# Interface mutations in a minibinder against the copper chaperone NosL

The starting design is a 91-residue helical minibinder that rests its first and third helices against a loop-rich surface of NosL.

Target sequence: MRRALVAAALLSAFLLANCKKEQDAPPPAPYALTSEAIGRYCGMNVLEHPGPKGQIILDAQVPEPIWFSSARDALAFTMLPEEPKDIAAIYVSDMSKAPSWEKPGENNWIDARKAFYVIGSSLRGGMGAEEAVPFSTEEGARQFSTENGGRVVSFGQVPQDYVLGAGGVEPTTTSPIDAEEKVEGRDHG

Starting binder sequence: DEEKEIEKEWQRYFYIFRIRLAYYGEDDPELKELLRKVVKLAVKTNSNRIKKMTYKYLKKKLKKLEEEGKENSEVVKDYKEYIEYLKKKIK

Modelled complex:
Amino acid sequence: MRRALVAAALLSAFLLANCKKEQDAPPPAPYALTSEAIGRYCGMNVLEHPGPKGQIILDAQVPEPIWFSSARDALAFTMLPEEPKDIAAIYVSDMSKAPSWEKPGENNWIDARKAFYVIGSSLRGGMGAEEAVPFSTEEGARQFSTENGGRVVSFGQVPQDYVLGAGGVEPTTTSPIDAEEKVEGRDHG
Amino acid sequence: DEEKEIEKEWQRYFYIFRIRLAYYGEDDPELKELLRKVVKLAVKTNSNRIKKMTYKYLKKKLKKLEEEGKENSEVVKDYKEYIEYLKKKIK
């Protein structure tokens, strides 16, 4: 009875060693920020705005990134259901290395998924919005938070409603133009 | 803090407007109401910065539509009206 030897235990030899067959290609390197970069959501030159910038590379075979005038806009891309979810890389400016709030650096990129962010600080970035200010280290983020307010979160902890905005009161249907501003055309009759 | 809430609402509707424009184009039936909400909220912020950013965005979009030969579209009339309205409110 039994002890027909168990090679079955050896069959549980790890299939984990085979994960290499499905591995991802290394992410494409970030592009240097150029004076021609137009932001995806602002439609303007990204250099017209202060604060950190973003870039998304959808496909390594496409030679241009999608530019963002803010880190917040780059994060919004990852959260909006209308945008593609399969991206090759996402980079944001490392504000611990930026010369100033107005000058984030042309080649100053970190992987957005590994960055620490300060949310709720007093500084405003592109499109006049609050930022998710990115840092390569938690210590750099905490120092920024001490000086400017806000709290430090990781990439996965950035709240969606902080980035995309929140529903306030449902607006009325009254046109802002039709209200009471029709002075110029009608009174001259 | 009501001014901050208005700015967040402007940001949300402005993202929604821009995304729908990018994916569905100028003829998307939801754009007319979304644009109205974005402009109304921009004025309510009491921020010349936000009003100017909205104004500059609409001017750039209008210019692009005119370059594409679409100056007779319904949305061009709305852009022209809102551009003029925002310009009055920036001062």

On binder helix 1, Q11 hydrogen-bonds to target R72, F14 lies against target M127, and Y15, R18 and I19 gather around target Y41. On helix 3, R49, M53, Y57 and K60 reach the target loops bearing G128, C42 and M44.

All structures and binding effects described here are computed by a predictive model, not measured. Each step makes one mutation in the baseline, the best design up to that point.

## 1. F14Y

F14Y, in helix 1, is predicted to destabilize the complex and is not kept. The phenylalanine rests against target M127, whereas with tyrosine the model cannot place the binder reliably. A hydroxyl may be poorly tolerated beside the nonpolar methionine.

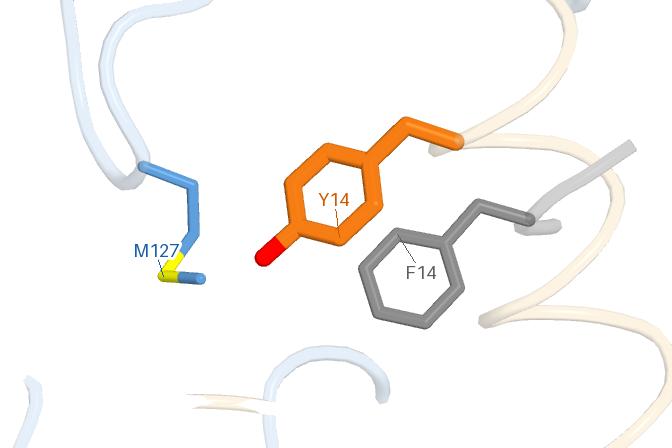
Close-up of F14Y, with the old side chain in gray, the new one in orange and target M127 in blue. The close-ups each come from a single predicted structure, whose polar contacts are dashed; the description keeps to bonds found in a majority of the models.

## 2. E7Y

With E7Y, also in helix 1, predicted affinity falls, and the baseline stands. The glutamate has no consistent target contact in this design, and the variant's binding mode is uncertain, so the contacts do not explain the loss.

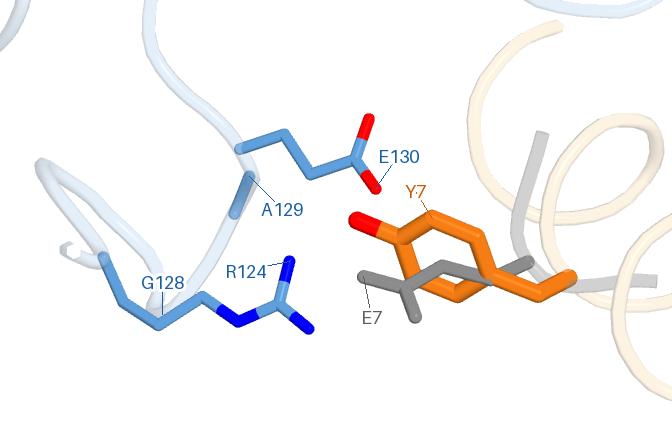
E7Y is shown with target R124, G128, A129 and E130.

## 3. K60H

K60H, in helix 3, is predicted to stabilize the complex and is carried forward. The lysine leans on target M44; histidine keeps that contact, meets target G43 and hydrogen-bonds to its backbone. The shorter, more rigid side chain may present a polar group to this loop more precisely. The binder also shifts, bringing its Y15 against target L80 and its Y23 into a hydrogen bond with target R40.

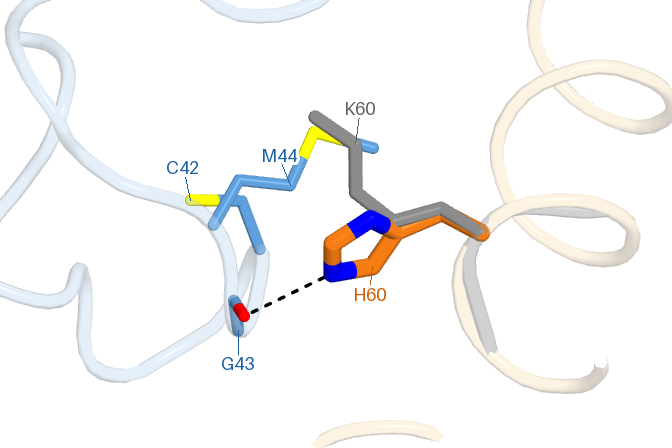
K60H is shown with target C42, G43 and M44, the old binder superimposed on the new pose.

## 4. M53E

The helix 3 mutation M53E makes the design less likely to bind, by the model, and is discarded. In the baseline, the methionine covers target G128 and A129; the variant has no dependable placement. These small residues offer no countercharge, so glutamate would probably shed water with little in return.

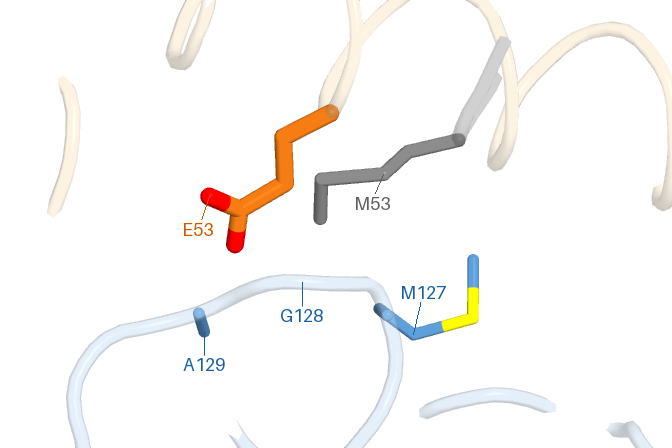
M53E is shown with target M127, G128 and A129.

## 5. I19F

Computed binding goes down with I19F, so helix 1 keeps its isoleucine. That residue nestles against target L80, E82 and E83. Phenylalanine is also hydrophobic but may be too bulky here, although the variant's modelled position is too uncertain to confirm a clash.

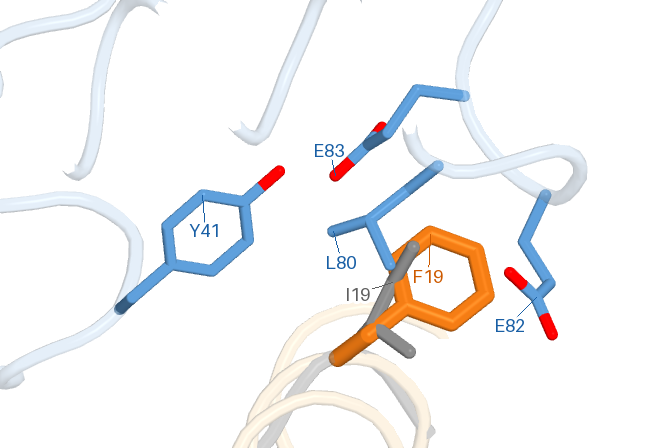
I19F is shown with target Y41, L80, E82 and E83, the variant superimposed on the earlier pose.

## 6. R18Q

With R18Q, in helix 1, predicted affinity rises sharply, and the variant becomes the baseline. Both side chains lie against target Y41, but the binder repositions. Its Y13 gains a hydrogen bond to the backbone of target E170, and its R49 settles against target R124 and G128. Binder K8 meanwhile loses its salt bridge to target D161 and its packing and backbone hydrogen bond with target A166. A shorter, neutral side chain may fit more easily beside the target tyrosine, letting the wider interface rearrange.

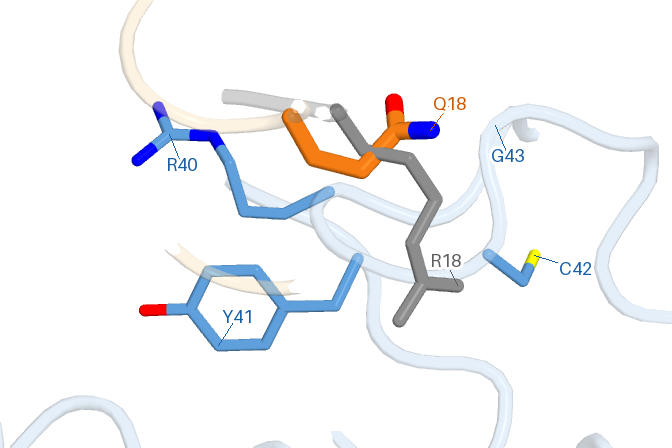
R18Q is shown with target R40, Y41, C42 and G43, the old binder superimposed on the new pose.

## 7. Y15F

The Y15F variant is predicted to bind far better and replaces the baseline. On helix 1, the tyrosine contacts target Y41, D73, A76, L80 and L164 and hydrogen-bonds to D73. Phenylalanine retains only the packing with Y41, D73 and A76. As the binder moves, its W10 meets target G128 and its Q11 meets target R72 and A129. Binder K8, Y13 and I19 lose their respective links to target G165, E170 and E82.

The hydroxyl may have cost more to bury than its hydrogen bond repaid, or it may have held the helix in a less favorable position.

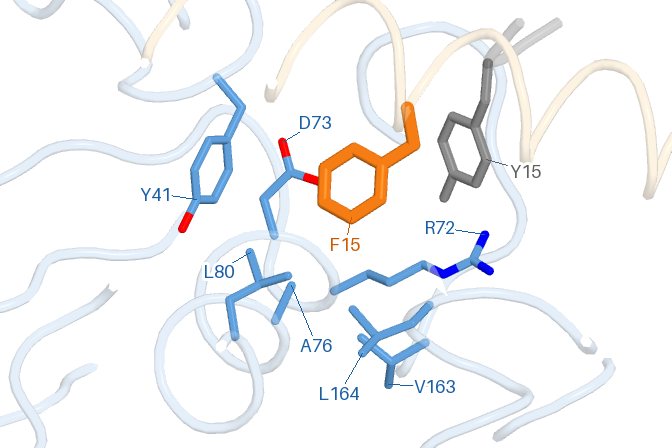
Y15F is shown with target Y41, R72, D73, A76, L80, V163 and L164.

## 8. R20F

R20F, in helix 1, leaves computed binding about the same and is not adopted. The arginine only grazes target P171, while phenylalanine packs against it. Aromatic rings pair well with proline, but binder A22 loses contact with target Y41, which may offset any benefit.

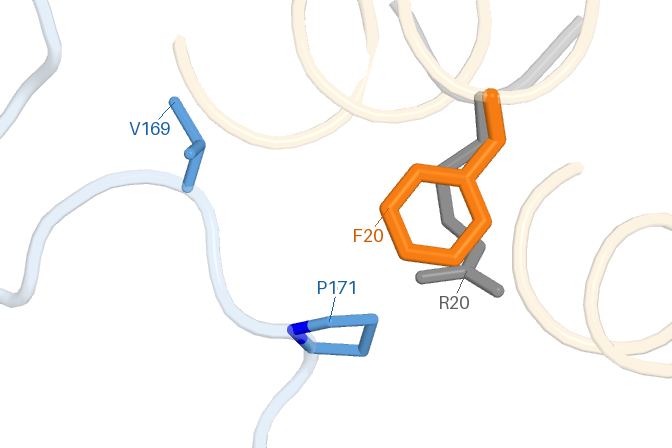
R20F is shown with target V169 and P171.

## 9. Q11W

Q11W is predicted to destabilize the complex, so helix 1 retains its glutamine. That residue hydrogen-bonds to target R72 and to both the side chain and backbone of target E130. Tryptophan lies against target R72, M127 and A129 without these bonds. The binder shifts: its R12 reaches target A166, while its I16 and L34 leave target V169 and P171. Extra nonpolar surface apparently cannot replace an amide that both donates and accepts hydrogen bonds.

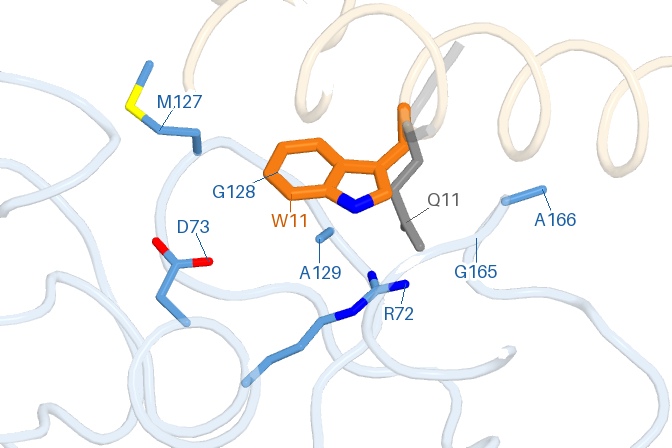
Q11W is shown with target residues including R72, D73, M127 and A129.

## 10. K37N

Predicted affinity holds steady with K37N, in helix 2, and the baseline stays. The lysine brushes target T172, and asparagine comes just within reach of target T173, S175 and D178. Neither seems engaged enough to matter.

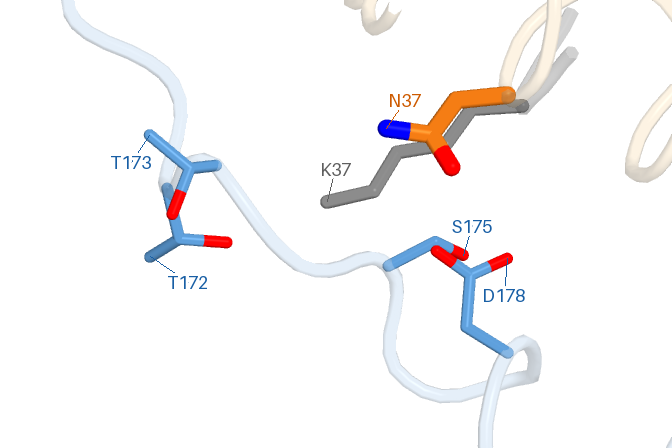
K37N is shown with target T172, T173, S175 and D178.

## 11. Y23R

The Y23R variant is about as likely to bind as the baseline, by the model, and is set aside. On helix 1, the tyrosine lies along target E82 and E83 and hydrogen-bonds to the latter. Arginine contacts only E82, and binder A22 parts from target Y41. General attraction to the acidic loop may compensate, although no salt bridge appears.

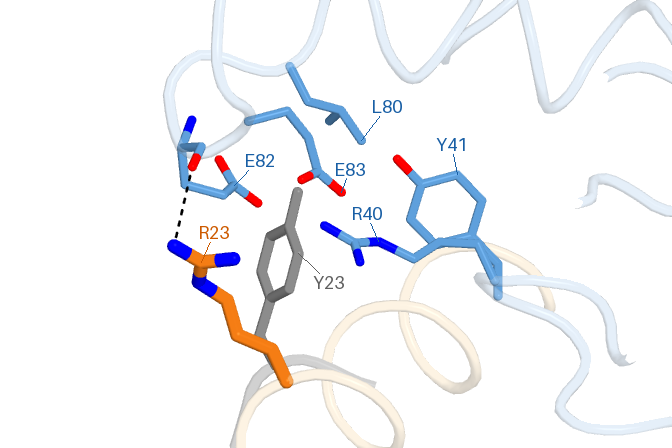
Y23R is shown with target R40, Y41, L80, E82 and E83.

## 12. R36K

R36K, in helix 2, has little effect on computed binding and is not kept. The arginine's marginal contact with target D178 appears dispensable, since lysine finds no lasting partner yet fares similarly.

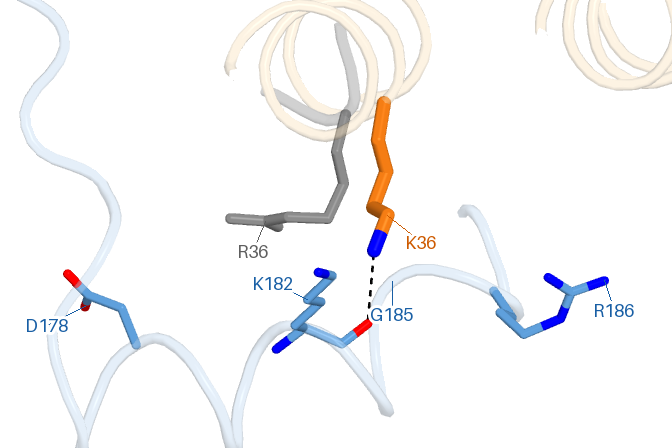
R36K is shown with target D178, K182, G185 and R186.

## 13. E30M

With E30M, in helix 2, the design is predicted to bind about equally well, and the baseline is retained. The glutamate skims target P171 and T172, whereas methionine sits against the proline. As in step 8, added hydrophobic contact there brings no clear gain.

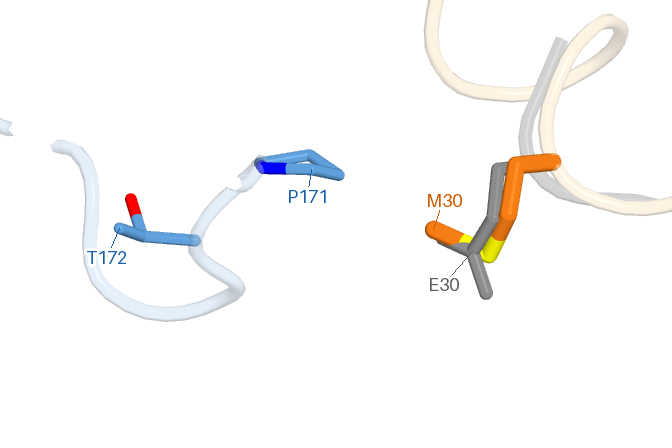
E30M is shown with target P171 and T172.

## 14. L34I

L34I leaves the predicted stability of the complex essentially unchanged and is not carried forward. Both isomers reach target P171 from helix 2, suggesting that this contact tolerates either shape. Binder A22 again loses target Y41.

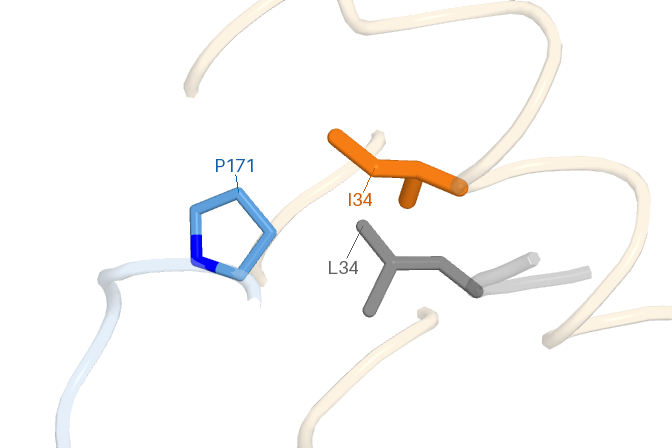
L34I is shown with target P171.

## 15. E7A

Computed binding stays level with E7A, so the baseline stands. This helix 1 glutamate now forms a salt bridge with target R124, which alanine gives up. Binder Y13 gains packing with target P171 and a hydrogen bond to the backbone of target T172. Either the salt bridge contributes little or these contacts make up for it.

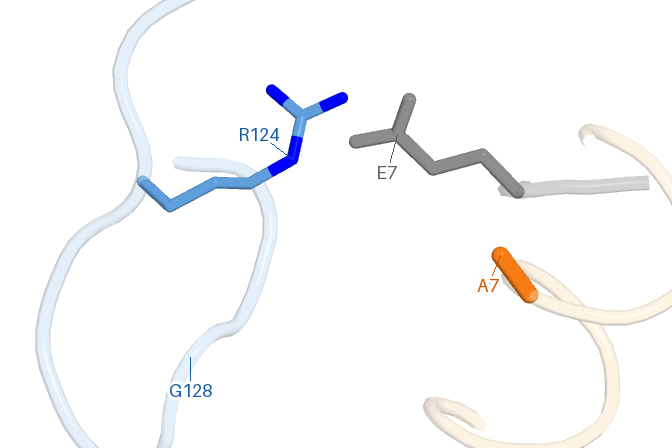
E7A is shown with target R124 and G128.

## 16. R49W

The R49W variant is predicted to bind worse and is dropped. On helix 3, the arginine lies against target R124, despite their like charges, and hydrogen-bonds to the backbone of target G128. Tryptophan touches both but lacks that bond. Binder Y57 gains contact with target M44, while binder Q11 loses a hydrogen bond to target E130. The lost polar interactions plausibly outweigh any relief from repulsion.

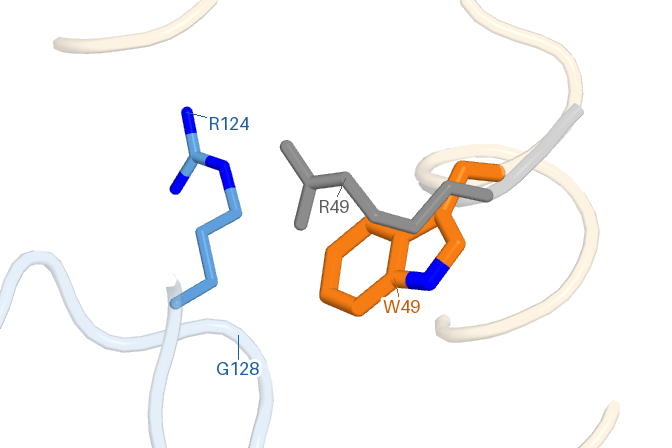
R49W is shown with target R124 and G128.

## 17. E30T

E30T, in helix 2, scarcely alters predicted affinity and is not adopted. Glancing contacts with target P171 and T172 give way to an equally light one with target T173. The binder shifts and its K56 forms a salt bridge with target E48, without evident net benefit.

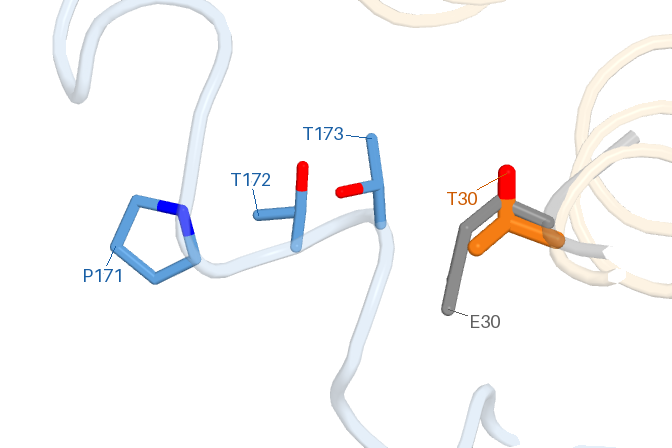
E30T is shown with target P171, T172 and T173.

## The resulting design and what NosL asks of a binder

The best design combines K60H, R18Q and Y15F. It is predicted to bind far better than the start, and its interface is modelled with confidence.

Final binder sequence: DEEKEIEKEWQRYFFIFQIRLAYYGEDDPELKELLRKVVKLAVKTNSNRIKKMTYKYLKHKLKKLEEEGKENSEVVKDYKEYIEYLKKKIK

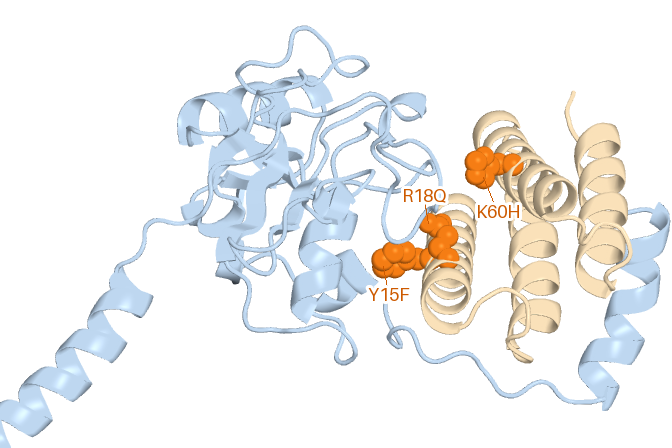
The whole final complex is shown with the target in pale blue, the binder in pale orange and the side chains changed by Y15F, R18Q and K60H as orange spheres.

The predictions favor an interface carried mainly by binder helix 1. Around target Y41, they prefer phenylalanine to tyrosine at binder position 15, neutral glutamine to arginine at 18, and compact isoleucine to phenylalanine at 19. Target M127 is covered by binder F14 and M53, which fare better as nonpolar residues. Hydrogen-bonding side chains are favored at binder Q11, facing target R72 and E130, and at binder R49 and H60 on helix 3, facing the backbone of target G128 and G43.

The model disfavors tryptophan at binder positions 11 and 49, tyrosine at 7 and 14, and glutamate at 53. The mutations tried at binder positions 20 and 23 and along helix 2 make little difference. The largest predicted gains come from smaller side chains, with a charge or hydroxyl removed, beside target Y41.